Our target was the flagellar protein FliT from a Rhodocyclaceae bacterium: MNTLDDFEAMRGLSAGMLASARANDWERLTRLEHELANRRDALAAGPDHLAGLSRDECHRVGTIIREMQAHDHAIRQIVEPYLDSVRALLSRRARKRDLSRSYGAFAQSL

The binder was an antibody Fv, numbered here sequentially along each chain, and it started as: VH: EVQLVQSGAEVKKPGESLKISCKGSGYPFEEDFIGWVRQMPGKGLEWMGMIYPDDSEARYSPSFQGQVTISADKSITTAYLQWSSLKASDTAMYYCARVLGIDSEDGHEPWGQGTLVTVSS VL: DIVMTQTPLSSPVTLGQPASISCRSSQSLYFLAFGNLLSWLQQRPGQPPRLLIYKASNRASGVPDRFSGSGAGTDFTLKISRVEAEDVGVYYCMQSGGRPWTFGGGTKVEIK

Predicted complex (target, then binder):
Amino acid sequence: MNTLDDFEAMRGLSAGMLASARANDWERLTRLEHELANRRDALAAGPDHLAGLSRDECHRVGTIIREMQAHDHAIRQIVEPYLDSVRALLSRRARKRDLSRSYGAFAQSL
Amino acid sequence: EVQLVQSGAEVKKPGESLKISCKGSGYPFEEDFIGWVRQMPGKGLEWMGMIYPDDSEARYSPSFQGQVTISADKSITTAYLQWSSLKASDTAMYYCARVLGIDSEDGHEPWGQGTLVTVSS
Amino acid sequence: DIVMTQTPLSSPVTLGQPASISCRSSQSLYFLAFGNLLSWLQQRPGQPPRLLIYKASNRASGVPDRFSGSGAGTDFTLKISRVEAEDVGVYYCMQSGGRPWTFGGGTKVEIK
Repeated sequence: MNTLDDFEAMRGLSAGMLASARANDWERLTRLEHELANRRDALAAGPDHLAGLSRDECHRVGTIIREMQAHDHAIRQIVEPYLDSVRALLSRRARKRDLSRSYGAFAQSL
Repeated sequence: EVQLVQSGAEVKKPGESLKISCKGSGYPFEEDFIGWVRQMPGKGLEWMGMIYPDDSEARYSPSFQGQVTISADKSITTAYLQWSSLKASDTAMYYCARVLGIDSEDGHEPWGQGTLVTVSS
Repeated sequence: DIVMTQTPLSSPVTLGQPASISCRSSQSLYFLAFGNLLSWLQQRPGQPPRLLIYKASNRASGVPDRFSGSGAGTDFTLKISRVEAEDVGVYYCMQSGGRPWTFGGGTKVEIK
């Protein structure tokens, strides 16, 4: 699988995460976030990710990154108000800005 | 215009299989959940489950888990509800509906016209 | 599951008179920044459900202003200020605040 295919897969996961948040499916949101993080970490640990990409392919990667950033922003706007109601359950040992752990703990408590 | 169009009415016998369809148009079908709702004769509405068509992952309400299969084919913008072995108690009207997101600021939630399923010996 | 309780079960009303339908949820439907995740649906005889009100008080596109929603938290009301013949049908509240999503039992509005 080439680097562009990896970014397209991550974009798909990011889009699925936003849809999950909109449908208040926190279990799916958390699972997709974990898969996205795994793919991102695997990509970062590998060889030069831009090697062999054409100018058009690099442009597409840039577009994907901006879309994923927009998805993340939209997801946070949905999730942060929701997490306020469960903050006492999670704040004792959870990092306040680790949305993945907060989603997971919340999903498990349901 | 956003539309959901369902397959026609079905008359079946207990033990038969059935797959009914819901075809979406007028929006990016693969990007939003499609849900299925059952209405038994003379009764109210119940969510059965929903599916994200892009990856075909279905999520079921607990009482319907294992009772039906929800699937989708995004290449033809169609979602499906399927039984492997129908029971008389499956006699109902079945609707598909596009799921309204919690961040939605428009009141646009289209429903399909319904598919009547009658199961009798 | 979040239980949705609707009253009355039946609301016979004289044409031109108001109707009021109540819905109570077993837990709060309030989301900070998004409001109350409570919808009202209308189902006319022989037709699919139709969205009337979303987020407790917002009218859906094409819905006449004689329909209004109010309430917050666990208690919600749908009002029809002057019932018309086309308003005959069953009305449902629906919550999308918690999975699985659930409906009230329905209220039949009919002309007496």

The site had two parts. One ran from target Ala9 to Arg31, covering two helical stretches rich in alanine and arginine and the loop between them at Asn24 and Asp25. The other was a largely nonpolar helical patch around target Ile78, Pro81 and Tyr82. The heavy chain mainly faced the first part, and the light chain faced the loop and the patch. Nothing here was measured: the structures were predicted, and every outcome was computed from them. Each round mutated the best design so far, which I'll call the parent.

Round one paired heavy-chain R59W with light-chain L32K. The arginine had formed salt bridges with target Asp25 and Glu27, and the leucine had rested on target Pro81. The result was a predicted loss. The variant could not be placed reliably, so I can only suggest that removing the bridges, putting a charge beside proline, or both, did the harm.

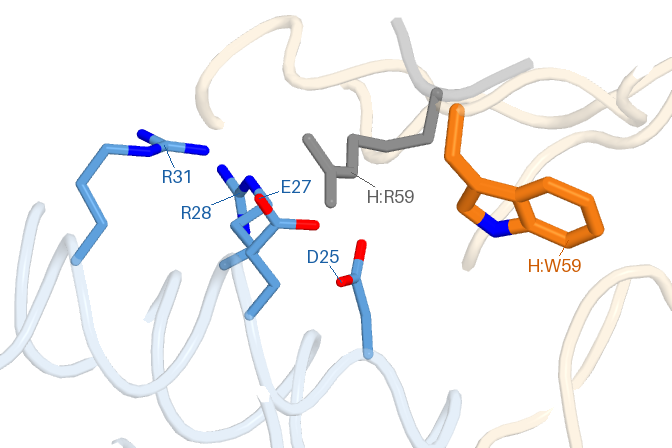
Heavy-chain R59W is laid onto the parent's pose near target Asp25 and Glu27, with the old side chain gray, the new one orange and the target's residues blue. Throughout, dashed lines are the polar contacts of just the one model drawn; the text counts only contacts that most of the models share.

Round two combined heavy-chain Y52W and light-chain R99D. The tyrosine had touched target Gly16, Ala19 and Arg28, hydrogen-bonding to the glycine's backbone, while the arginine had met target Asn24 and paired with Asp25. This too brought a predicted loss, with no dependable pose. Tryptophan may have been too bulky, and the new aspartate may have repelled target Asp25.

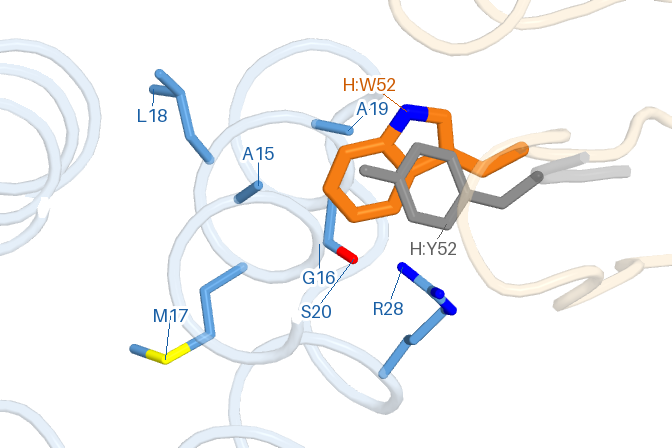
Heavy-chain Y52W is laid onto the parent's pose near target Gly16, Ala19 and Arg28.

In round three came light-chain F31I and R99Q, replacing a phenylalanine against target Tyr82 and that same arginine at target Asp25. The prediction was essentially unchanged, so the parent stayed. Isoleucine touched target Pro81 and Tyr82, and glutamine lay against Asn24 and hydrogen-bonded to the Ala23 backbone. These contacts may have offset the missing salt bridge.

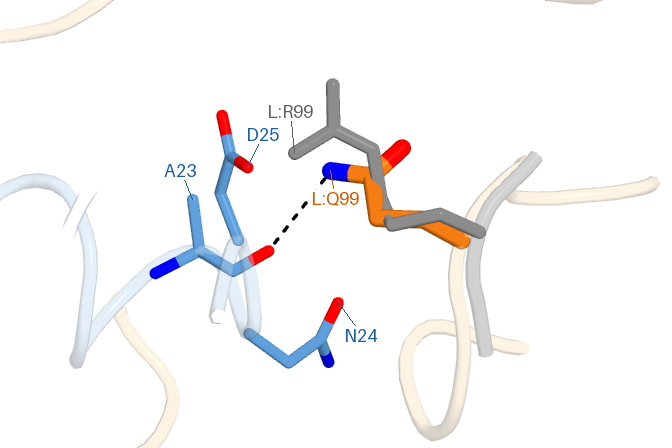
Light-chain R99Q appears with target Ala23, Asn24 and Asp25.

Round four introduced heavy-chain D54Y and light-chain L32P. The aspartate had made no consistent contact, and the leucine had touched target Pro81. A large predicted gain followed, and both mutations were carried forward. The tyrosine hydrogen-bonded to target Arg11 and lay against Ala15, while the proline met target Pro81 and Tyr82. The pose shifted, and heavy-chain Asp32 gained a salt bridge to target Arg22. Better coverage of both parts of the site probably helped, though neither mutation was tested alone.

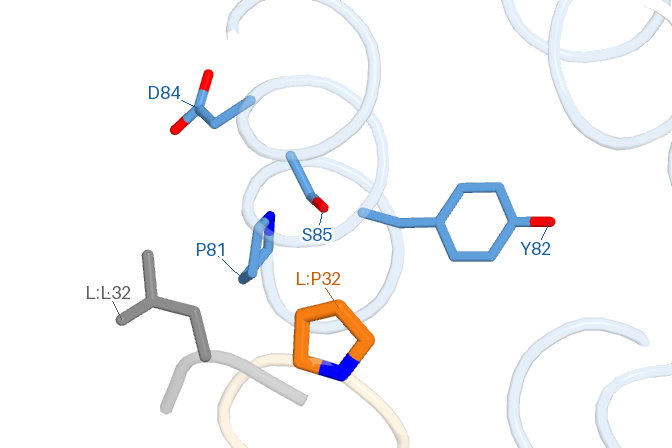
Light-chain L32P appears with target Pro81 and Tyr82.

Round five made heavy-chain E31A and D32F. The glutamate had only grazed target Arg22, whereas the aspartate had held that new salt bridge. The pair gave a predicted gain and joined the parent. The alanine's backbone hydrogen-bonded to target Arg22, and the phenylalanine packed against it. Arginine offers a long stem and a flat face as well as a charge, which may explain why this arrangement could replace an ion pair.

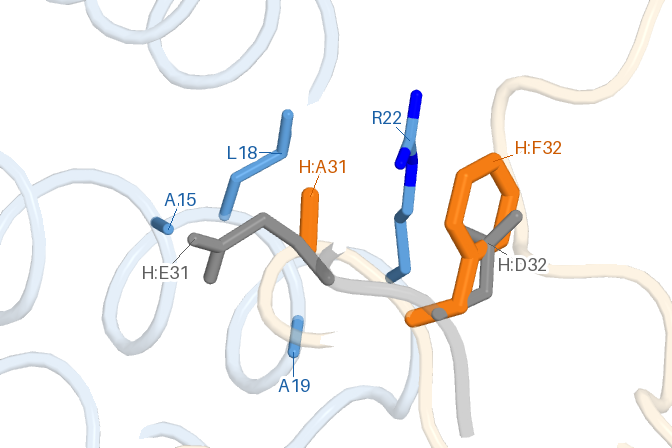
Heavy-chain E31A and D32F appear near target Ala19 and Arg22, with the old binder laid onto the new pose.

Round six was light-chain F31L alone, at a ring that by then touched target Trp26, Ile78 and Tyr82. It produced a predicted gain and became the parent. Leucine contacted target Asn24 and Tyr82, while light-chain Arg99 lost a hydrogen bond to the target Asn24 backbone. The smaller side chain perhaps fitted more easily, but the contacts offered no clear explanation.

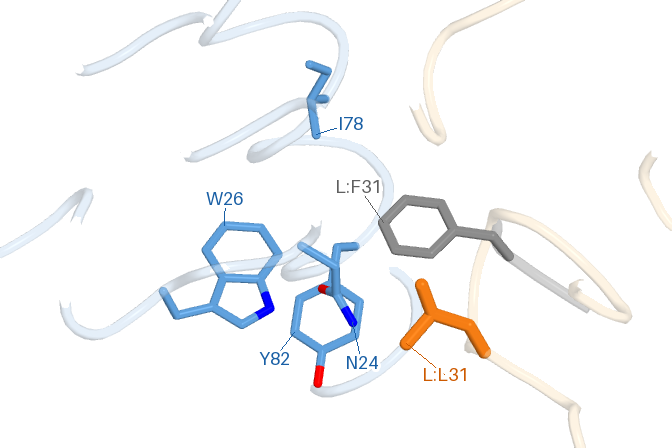
Light-chain F31L is shown among target Asn24, Trp26, Ile78 and Tyr82.

Round seven tested heavy-chain E30K, where the glutamate had formed a salt bridge with target Arg11. The predicted loss was large. Lysine found no lasting partner, and heavy-chain Ala31, Phe32 and Phe33 all lost contacts with target Arg22. Reversing the charge near an arginine seems to have unsettled that whole stretch of the binder's loop.

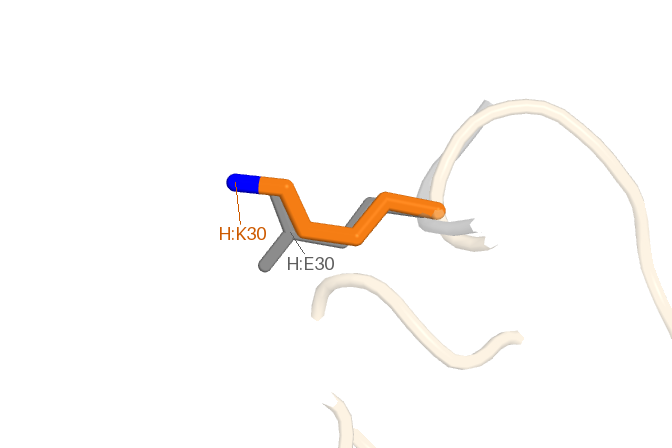
Heavy-chain E30K is shown with the old binder laid onto the new pose.

Round eight joined heavy-chain E30V with Y52W. The glutamate had paired with target Arg11; the tyrosine had lain across target Ala19, Ser20, Ala23, Asp25 and Arg28, hydrogen-bonding to Asp25. Again there was a large predicted loss, and no trustworthy pose emerged. A missing salt bridge and an oversized ring were both plausible causes.

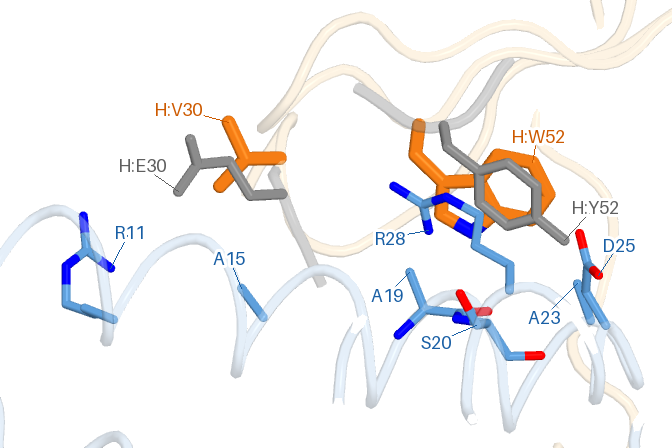
Heavy-chain Y52W and E30V appear with target Arg11, Ala19, Asp25 and Arg28.

In round nine, heavy-chain F32D replaced the ring on target Arg22, and heavy-chain Y52F removed the hydroxyl from the tyrosine bonded to target Asp25. The outcome was a predicted loss. The aspartate merely brushed target Ala19 and Arg22, without recovering its earlier salt bridge. The new phenylalanine kept most of the packing but lost target Ser20 and the hydrogen bond. Either change could have been responsible.

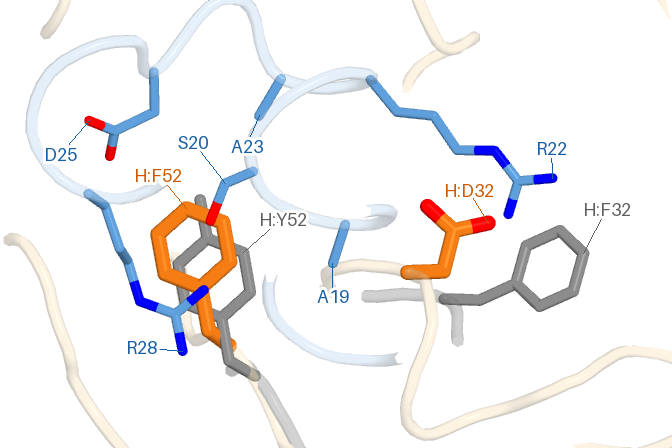
Heavy-chain Y52F and F32D appear with target Ser20, Arg22 and Asp25.

Round ten made heavy-chain I102V and D103S. Both old residues had touched target Arg22 and Ile78, with the aspartate also forming a salt bridge to the arginine. This came out as a predicted loss. Valine preserved the isoleucine's backbone hydrogen bond to target Arg22, but the salt bridge disappeared and neither new residue reached Ile78. The shorter side chains apparently failed to span the two parts of the site.

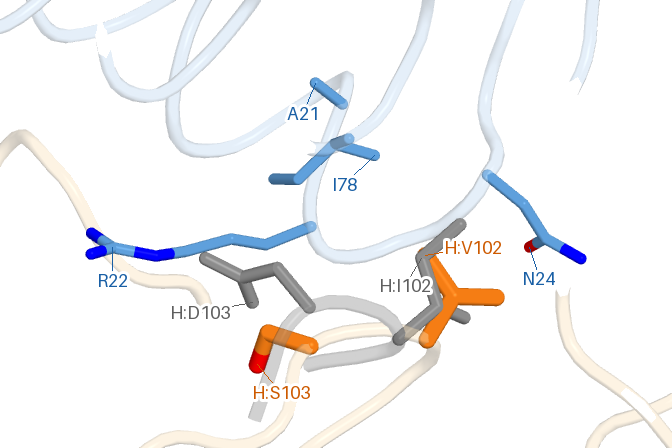
Heavy-chain I102V and D103S are shown beside target Arg22, Asn24 and Ile78.

Round eleven combined heavy-chain F32M, at the ring on target Arg22, with light-chain L31P, at the leucine on target Asn24 and Tyr82. A large predicted loss resulted. Methionine only skimmed target Ala19 and Arg22. The new proline kept just target Tyr82, which neighboring light-chain Pro32 no longer touched. Losing the flat ring may have mattered, as may constraining the backbone with consecutive prolines.

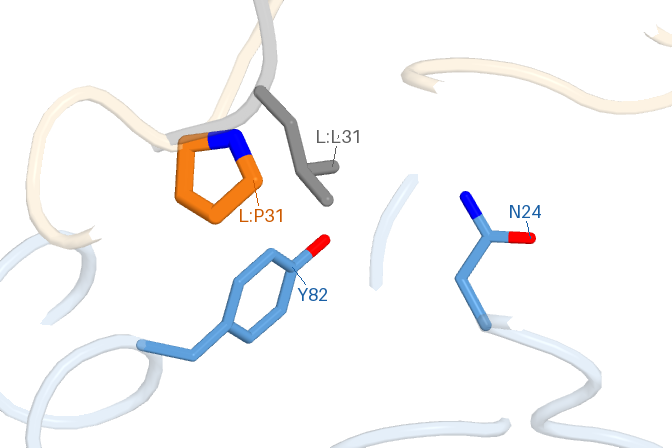
Light-chain L31P appears with target Asn24 and Tyr82.

Round twelve brought heavy-chain Y54V and R59Q. The tyrosine had covered target Gly12, Leu13 and Gly16, and the arginine had bridged target Asp25 and Glu27, though close to the like charge of Arg31. Together they caused a large predicted loss. Valine reached only target Gly12, and glutamine offered a hydrogen bond to Asp25. Glycines leave a helix surface open to a broad ring, so reduced coverage probably hurt, as could the lost charge pairing.

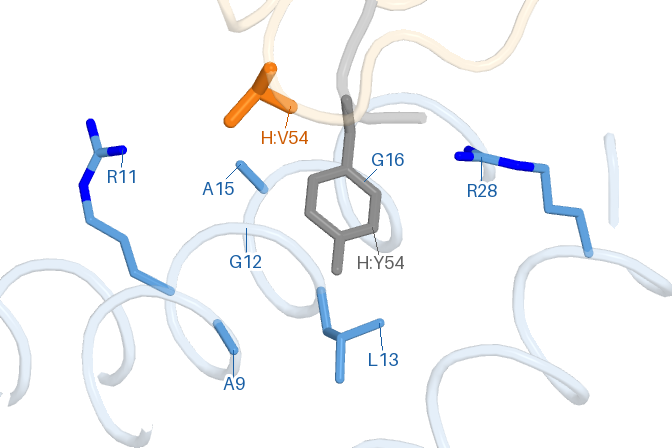
Heavy-chain Y54V is shown near target Gly12, Leu13 and Gly16.

Round thirteen paired heavy-chain A31R with light-chain F34L. The alanine's backbone had bonded to target Arg22, and the phenylalanine had rested on target Ile78. Here too the predicted loss was large. Leucine still touched target Ile78, but the new arginine sat near target Arg11. The pose shifted, heavy-chain Glu30 lost its salt bridge, and heavy-chain Phe32 and Phe33 left target Arg22. Repulsion was a plausible cause, echoing E30K, although the leucine's share was unknown.

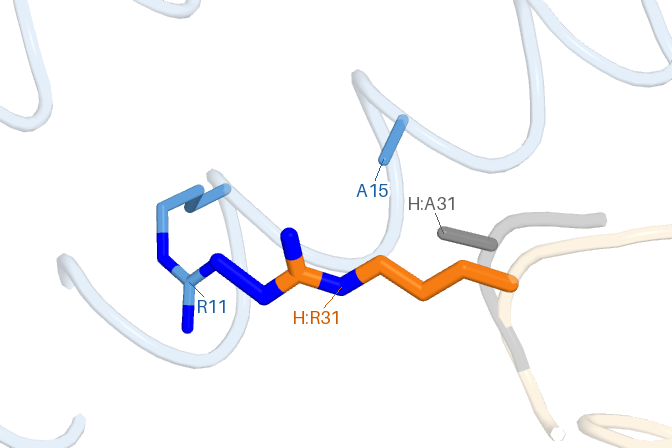
Heavy-chain A31R appears near target Arg11 and Ala15, with the old binder laid onto the new pose.

Round fourteen tested heavy-chain F33N, whose ring had lain against target Arg22 and Ala23. It gave a predicted loss. Asparagine instead touched target Ala19 and hydrogen-bonded to its backbone, which apparently did not repay the lost aromatic packing.

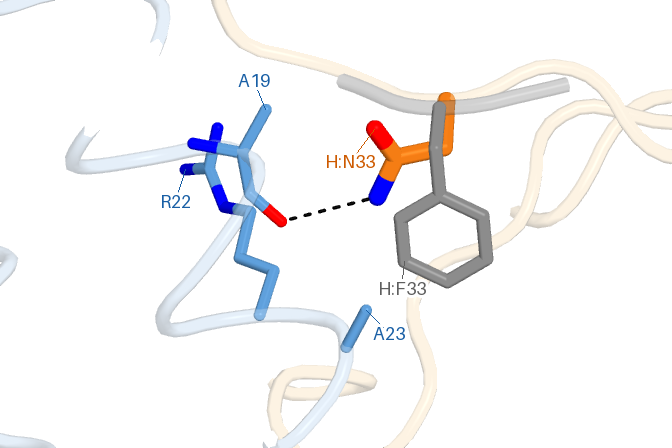
Heavy-chain F33N appears with target Ala19, Arg22 and Ala23.

Round fifteen made heavy-chain D55N and light-chain P32R. The aspartate had formed a salt bridge with target Arg28, and the proline had sat against target Tyr82. The variant showed a predicted loss. Asparagine hydrogen-bonded to target Arg28, and the new arginine to target Ser85 and the Pro81 backbone. These bonds seemed a poor exchange for an ion pair and nonpolar packing.

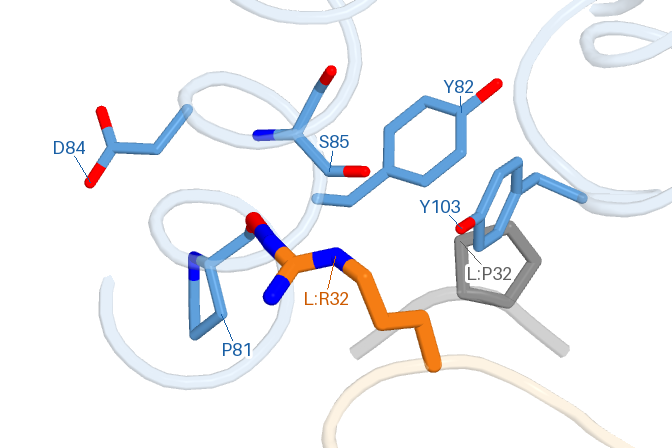
Light-chain P32R is shown beside target Pro81, Tyr82 and Ser85.

Round sixteen combined heavy-chain F33W and D103L. The phenylalanine had touched target Arg22 and Ala23, while the aspartate had paired with Arg22 and contacted Ile78. The result was a large predicted loss, and the complex could not be modelled with confidence. Crowding by tryptophan or removal of the acid might have been to blame.

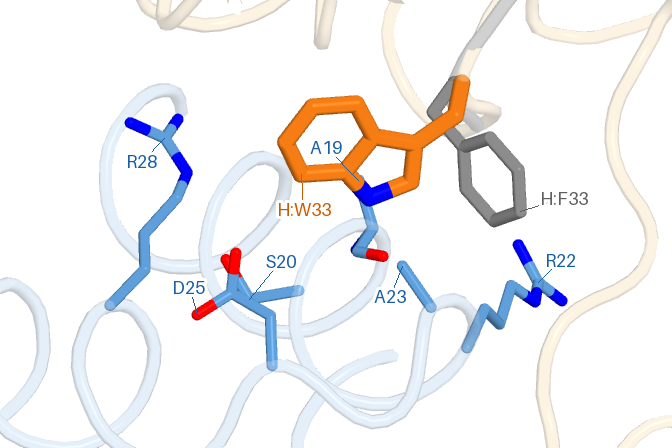
Heavy-chain F33W is laid onto the parent's pose near target Ala19, Arg22 and Ala23.

The best of the series was therefore the round-six design, carrying heavy-chain E31A, D32F and D54Y with light-chain F31L and L32P. It showed a large predicted gain over the start and a confidently modelled interface. Its sequence was: VH: EVQLVQSGAEVKKPGESLKISCKGSGYPFEAFFIGWVRQMPGKGLEWMGMIYPYDSEARYSPSFQGQVTISADKSITTAYLQWSSLKASDTAMYYCARVLGIDSEDGHEPWGQGTLVTVSS VL: DIVMTQTPLSSPVTLGQPASISCRSSQSLYLPAFGNLLSWLQQRPGQPPRLLIYKASNRASGVPDRFSGSGAGTDFTLKISRVEAEDVGVYYCMQSGGRPWTFGGGTKVEIK

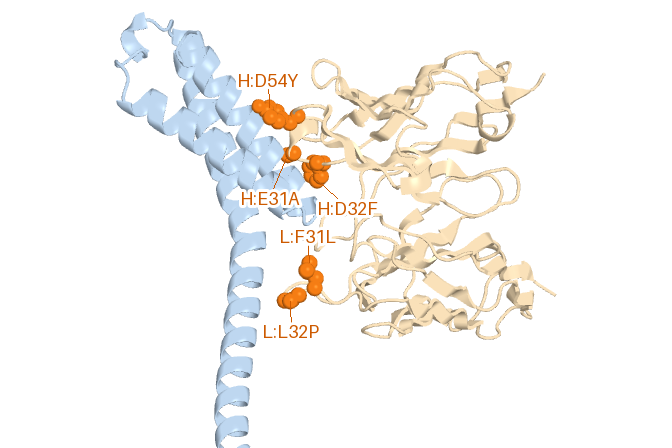
The final complex is shown with the target pale blue, the binder pale orange and the side chains that differ from the start as orange spheres.

So what did this target want? The predictions favored surrounding target Arg22, with aromatic rings at heavy-chain 32 and 33, backbone hydrogen bonds from heavy-chain Ala31 and Ile102, and an acid at heavy-chain 103, the last two residues also reaching target Ile78. They favored tyrosines at heavy-chain 52 and 54 over the small residues of the target helix. They also favored matched charges: heavy-chain Glu30 for target Arg11, heavy-chain Asp55 for target Arg28, and heavy-chain Arg59 for target Asp25 and Glu27. Near target Tyr82 they preferred nonpolar residues, light-chain Leu31 and Pro32.

Many of these preferences came from paired mutations, so they were less certain than those at heavy-chain 30 and 33 and light-chain 31. With that caution, the predictions argued against positive charge near target Arg11, an acid facing target Asp25, tryptophan at heavy-chain 33, 52 or 59, and proline at light-chain 31. They also argued against giving up the ring packing around target Arg22, even for a new hydrogen bond.